Recognition of an ApeI dehydratase-like domain by a nanobody

A protein surface that mixes hydrocarbon, charged side chains and exposed backbone poses a double problem: a partner must cover the nonpolar parts while compensating any polar groups it strips of water. The target here, an ApeI dehydratase-like domain-containing protein from Alteromonadales, presents such a surface across helices, a strand and adjoining loops. The binder is a 118-residue nanobody. All structures and binding effects described come from computation, not from experiment.

Target sequence: MTDFVYEAKVLSQTVGEQQVDLKLHVPANLYYFQGHFSSAPILAGVVQTHWVMQYLAEFFAVDINDFEGFSNLKFQIIVQPEYTLDLTIKRIKANKFSFSYQSEHGQHASGKVQFSQ

Starting nanobody: QVQLVESGGGLVQPGGSLRLSCAASGFKIRHALMIWVRQAPGKGPEWIAYIIDGFTGYRDDSTKGRFTISRDNAKNTLYLQMTSLKPEDTALYYCARVSVFTLEIDYRGPGTQVTVSS

Numbering runs sequentially along each chain and follows no antibody scheme. At the outset, the nanobody's CDR1 lies by target Glu68, CDR2 spans target Ile42 and the stretch from Phe70 to Phe75, and CDR3 meets the helix bearing target His50. Each variant is made from, and compared with, the best design so far, called the incumbent.

Y58V shortens a CDR2 tyrosine that only grazes target Ala40. All told, the variant is predicted to bind more weakly. It has no reliable modelled position on the target, and so slight an original contact does not explain the loss.

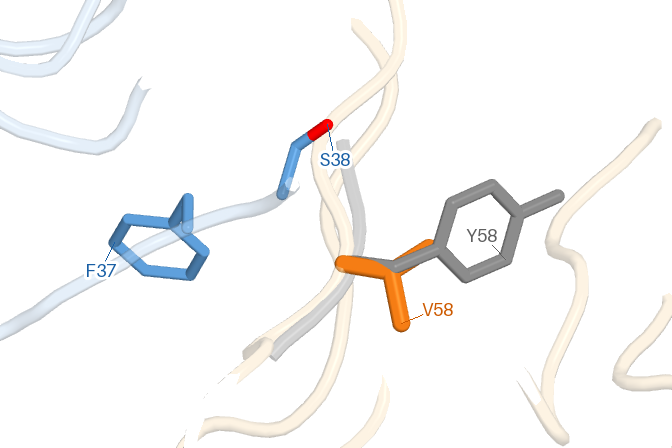
Y58V is shown near target Phe37 and Ser38, with the old side chain gray, the new one orange and target residues blue. Each close-up shows one of several predicted models, with close polar atoms joined by dashes; the text counts only contacts that most of the models share.

F55I replaces a CDR2 phenylalanine that rests against target Ile42 and Phe75. Following this edit, the modelled complex is more stable, and the variant becomes the incumbent. Ile55 meets target Leu73 and Phe75, suggesting that the smaller, branched side chain fits this loop better than a ring does.

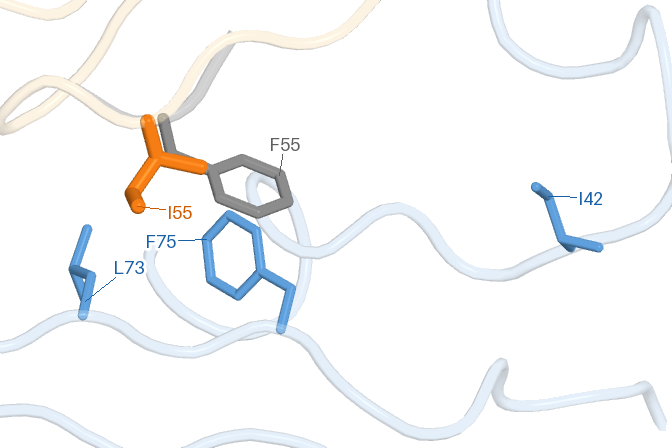
F55I is shown with target Ile42, Leu73 and Phe75.

F101Q alters a CDR3 residue whose ring lies among target Met53, Gln54, Ala57 and Ile64, and whose backbone hydrogen-bonds to target His50. After the edit, the predicted affinity is far lower. No dependable binding geometry emerges, probably because an amide is a poor substitute for a ring in this largely nonpolar patch.

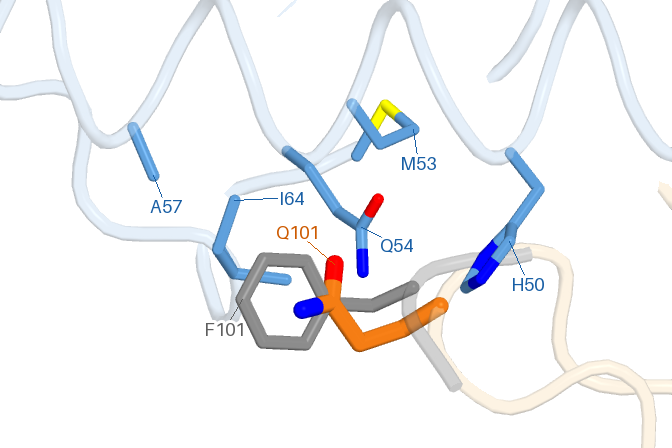
F101Q is shown with target His50, Met53, Gln54, Ala57 and Ile64.

Another variant combines H31K, F101Q and L103H. Binder His31 touches target Glu68, Phe101 occupies the patch just described, and Leu103 lies against target Tyr32, Val47 and His50. Carrying these edits, the binder forms a computed interaction far weaker than the incumbent's, and its placement is uncertain. F101Q could account for this alone, so the other edits cannot be judged.

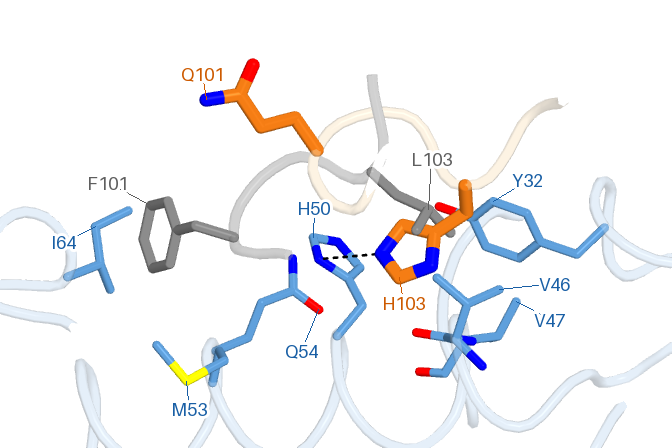
L103H and F101Q are shown with target residues including Tyr32, Val47, His50 and Met53.

H31L puts a hydrocarbon in place of the CDR1 histidine beside target Glu68. Introduced into this binder, it impairs predicted binding. Leu31 touches both Glu68 and Gly69 of the target, but presumably covers the carboxylate without offering it a polar partner.

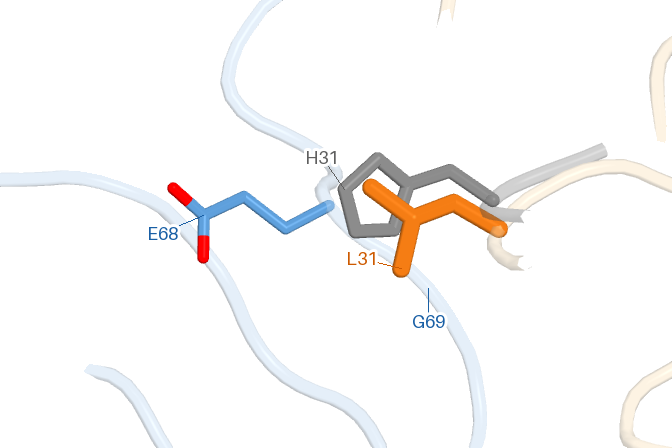
H31L is shown with target Glu68 and Gly69.

H31K, now alone, gives that same neighbor of target Glu68 a positive charge. The variant is predicted to bind more strongly and becomes the incumbent, retaining F55I. Lys31 keeps the contact with the glutamate, and charge complementarity would explain why it outperforms both histidine and leucine.

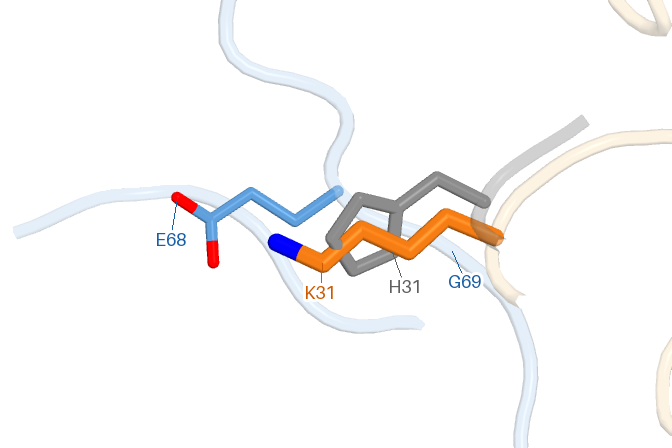
H31K is shown with target Glu68 and Gly69.

G54N adds a side chain to a CDR2 glycine that has no lasting contact with the target. The modelled complex is about equally stable, and the edit is not kept. Asn54 merely brushes target Leu73, apparently too lightly to matter.

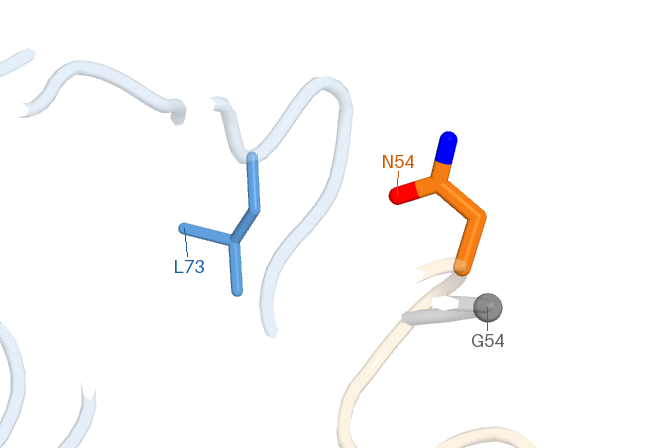
G54N is shown beside target Leu73.

V100I, T102S and E104G change CDR3 together. Binder Val100 nestles against target Met53, Phe67 and Phe70, with a backbone hydrogen bond to His50; binder Thr102 skims that histidine, and Glu104 has no regular partner. After these edits, the computed affinity is much lower. Ile100 keeps the valine's contacts and adds target Thr49, while Ser102 and Gly104 engage as little as their predecessors. In CDR2, however, Ile52 loses target Phe75 and Ile55 loses target Lys74. Added bulk or a looser loop may disturb the seating, but no single edit can be blamed.

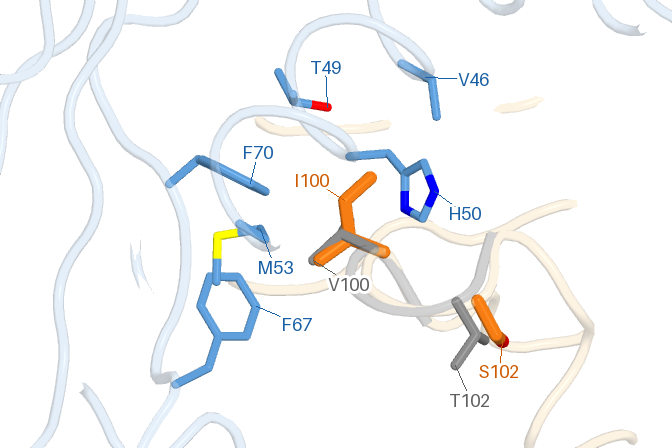
V100I and T102S are shown with target residues including Thr49, His50, Met53, Phe67 and Phe70.

F101K substitutes lysine for the ring that contacts target Met53, Ala57 and Ile64. The predicted interaction is far weaker than the incumbent's, with no well-defined complex. The cost of burying a charge against these nonpolar residues is a likely cause.

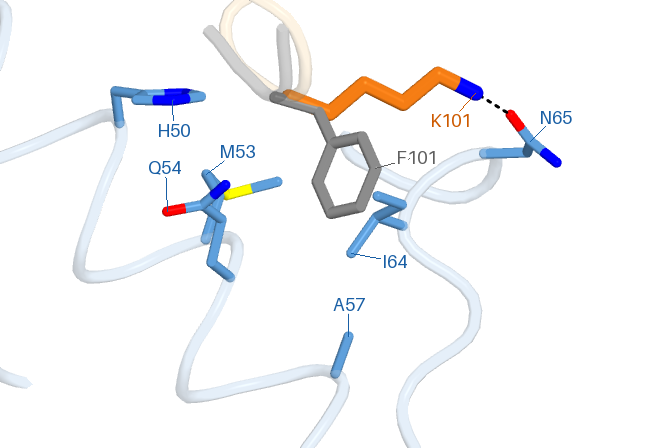
F101K is shown with target residues including His50, Met53, Ala57 and Ile64.

I105Y enlarges a CDR3 residue in glancing contact with target Ser39 and Ala40. The edit impairs computed binding. Tyr105 finds no consistent partner, though the loss of such marginal contacts hardly explains the result.

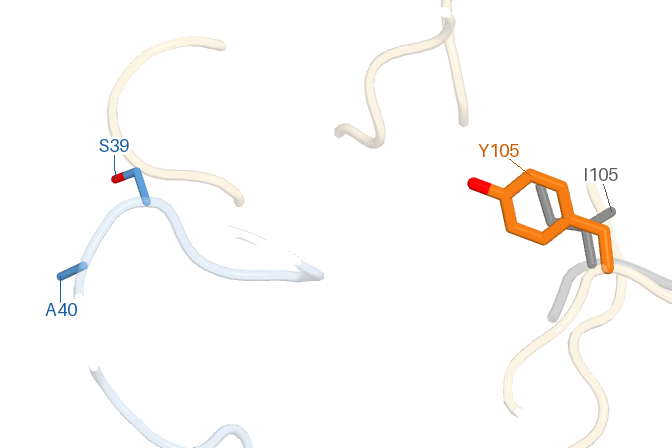
I105Y is shown with target Ser39 and Ala40.

I52W, I55F and V100T come as a set. Binder Ile52 touches target Phe70, Leu73 and Phe75, Ile55 lies along target Leu73 to Phe75, and Val100 meets target Met53, Phe67 and Phe70. All told, the variant is expected to bind far more weakly, and it cannot be placed with confidence. Crowding by two aromatic rings and a hydroxyl in nonpolar surroundings are both plausible causes, but their effects are not separated.

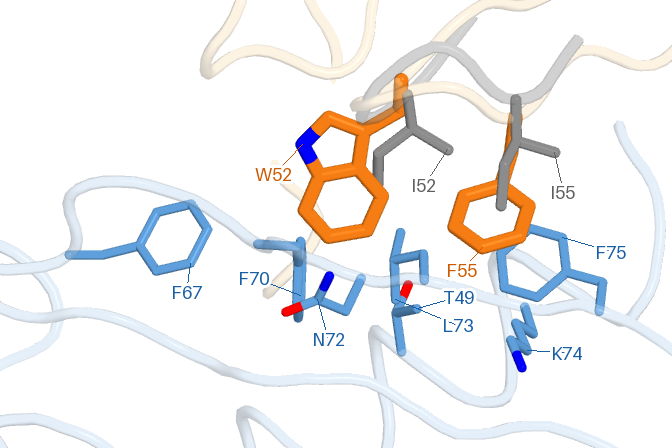
I52W and I55F are laid onto the incumbent's pose, near target Phe70, Leu73, Lys74 and Phe75.

D53L replaces a CDR2 aspartate that sits against target Ser71 and Leu73 and hydrogen-bonds to the backbone of Asn72 and Leu73. Following the edit, the predicted complex is much less stable and its geometry unresolved. Leucine has a similar shape but cannot accept those hydrogen bonds, which suggests that they anchor the loop.

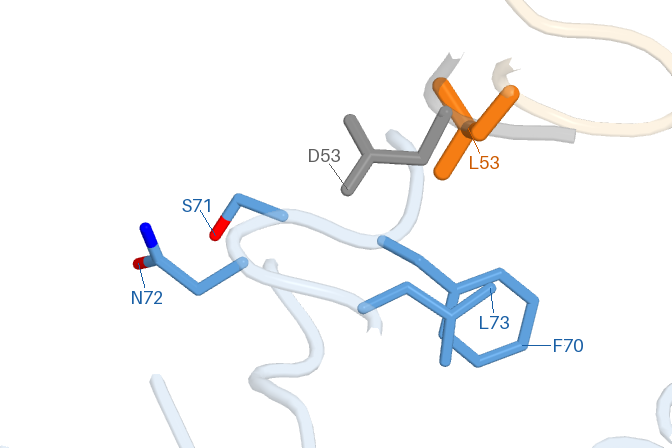
D53L is shown with target Phe70, Ser71, Asn72 and Leu73.

F101R puts arginine where the ring meets target Met53, Ala57 and Ile64. The computed affinity is far lower, and no convincing arrangement is found. As with glutamine and lysine, a long side chain with a polar tip seems unsuited to this patch.

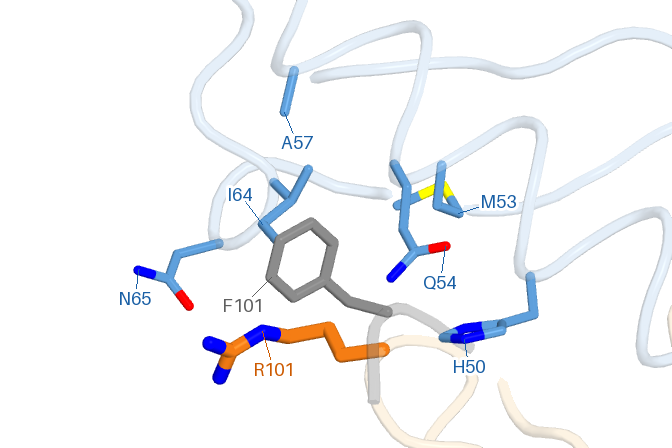
F101R is shown with target residues including His50, Met53, Ala57 and Ile64.

Y50M, G54N and I55Q jointly alter CDR2. Binder Tyr50 rests on target Ile42 and Val46, Gly54 has no stable contact, and Ile55 touches target Leu73, Lys74 and Phe75. Carrying these edits, the binder forms a stronger predicted interaction, and all three pass into the new incumbent. Met50 lies against target Ile42 and Leu43, Asn54 grazes target Leu73, and Gln55 hydrogen-bonds to the Leu73 backbone while touching that residue and Phe75. The nanobody also shifts, bringing its Trp47 onto target Leu43 and its Arg59 into a hydrogen bond with target His36. Since G54N alone changes little, the gain may come from the other edits and the reseating, but credit belongs to the combination.

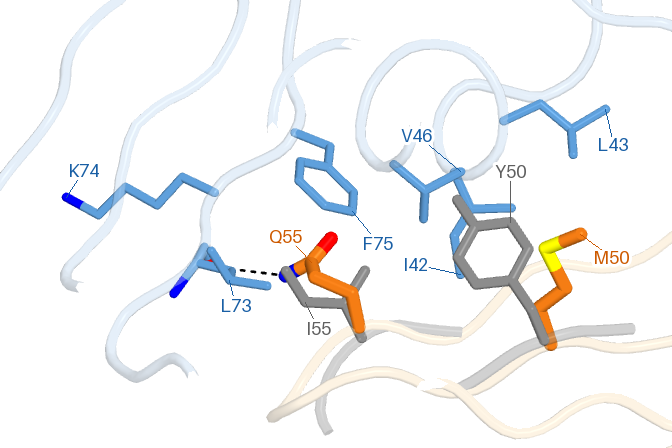
I55Q and Y50M are shown with target Ile42, Leu43, Val46, Leu73, Lys74 and Phe75.

I52M, D53V and F101W involve two loops. Binder Ile52 covers target Phe70, Leu73 and Phe75, Asp53 bonds to the target backbone at Asn72 and Leu73, and Phe101 now meets target Met53, Ile64 and Phe67. Together the edits severely impair predicted binding and leave no trustworthy structure. Loss of the aspartate's hydrogen bonds may suffice, judging from D53L, so Met52 and Trp101 remain untested individually.

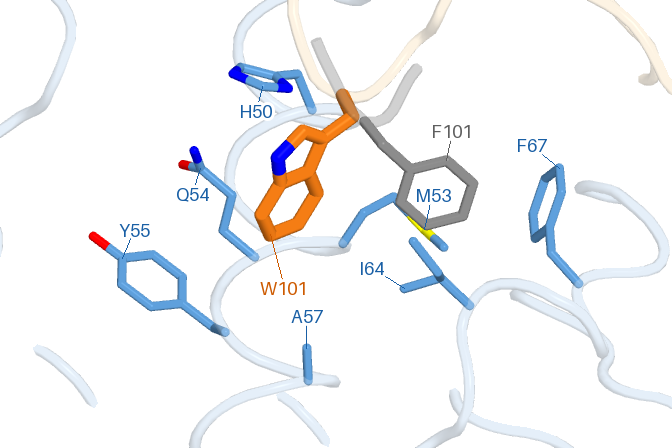
F101W is laid onto the incumbent's pose, near target His50, Met53, Ile64 and Phe67.

Q55M removes the amide that bonds to the backbone of target Leu73 and lies beside Phe75. The variant is predicted to bind far more weakly. The nanobody adopts a different orientation, with Met55 against target Ala40, Ile42 and Ile78. The hydrogen bond may help hold the incumbent's arrangement, although isoleucine serves without it in earlier designs.

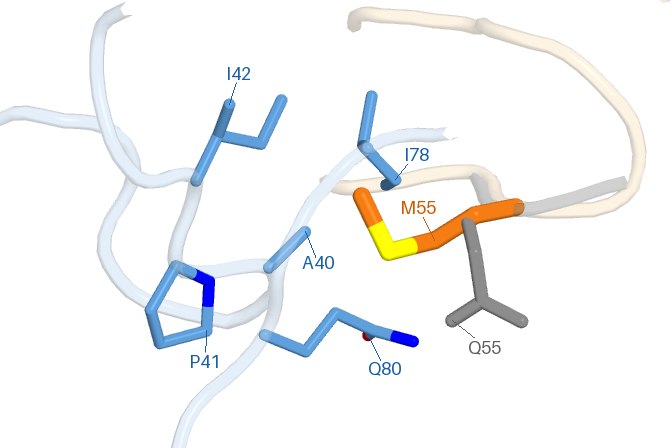
Q55M is shown with the old binder laid onto the new pose, near target Ala40, Ile42 and Ile78.

Q55E exchanges the same amide, at target Leu73 and Phe75, for a carboxylate. The modelled complex is about equally stable, so Gln55 stays. Glu55 runs along target Leu73, Lys74 and Phe75 and bonds to the Phe75 backbone, apparently trading one hydrogen bond for another.

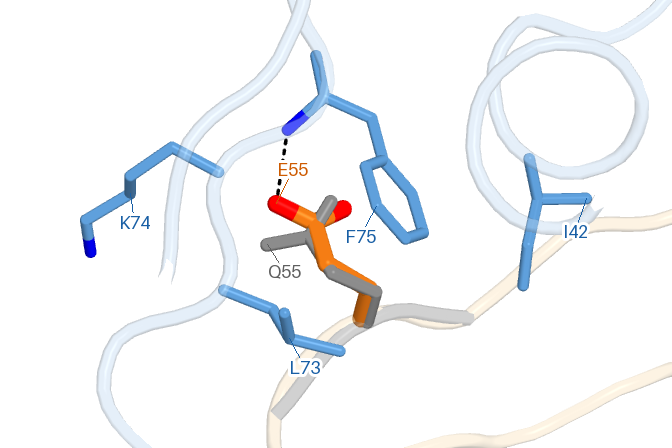
Q55E is shown with target Ile42, Leu73, Lys74 and Phe75.

The best design overall carries H31K, Y50M, G54N and F55Q relative to the start, and is predicted to bind far more strongly than the starting nanobody. Its interface is modelled with confidence and includes a salt bridge from binder Lys31 to target Glu68.

Final nanobody: QVQLVESGGGLVQPGGSLRLSCAASGFKIRKALMIWVRQAPGKGPEWIAMIIDNQTGYRDDSTKGRFTISRDNAKNTLYLQMTSLKPEDTALYYCARVSVFTLEIDYRGPGTQVTVSS

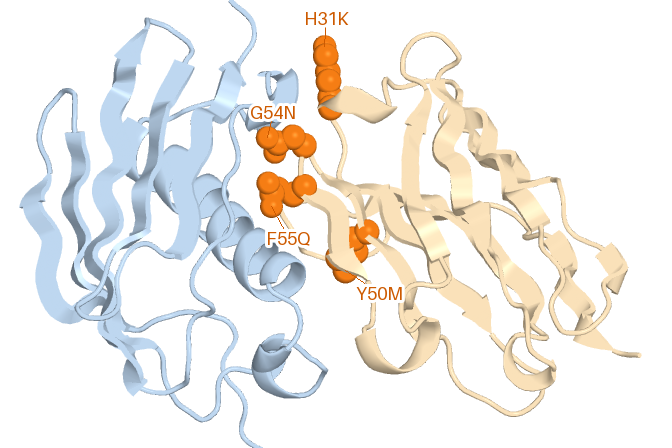
The whole final complex has the target in pale blue and the binder in pale orange, with side chains that differ from the start as orange spheres.

The predictions favor a binder that joins close nonpolar packing to a few well-placed polar groups. In CDR3, Val100, Phe101 and Leu103 cover the surface around target His50 and Met53, the first two also bonding to the histidine through their backbone. In CDR2, Ile52 covers target Phe70, Leu73 and Phe75, while Asp53 and either glutamine or glutamate at 55 engage the target's backbone. Binder Met50, favored as part of a combination, fits against target Ile42 and Leu43, and lysine at 31 complements target Glu68.

The same predictions argue against polar or charged side chains at binder position 101, leucine at 31 or 53, and methionine in place of Gln55. They also counsel caution with added bulk at 52 or 100, tested only alongside other edits, and with changes to binder Tyr58 and Ile105, which seem to matter more than their light contacts suggest.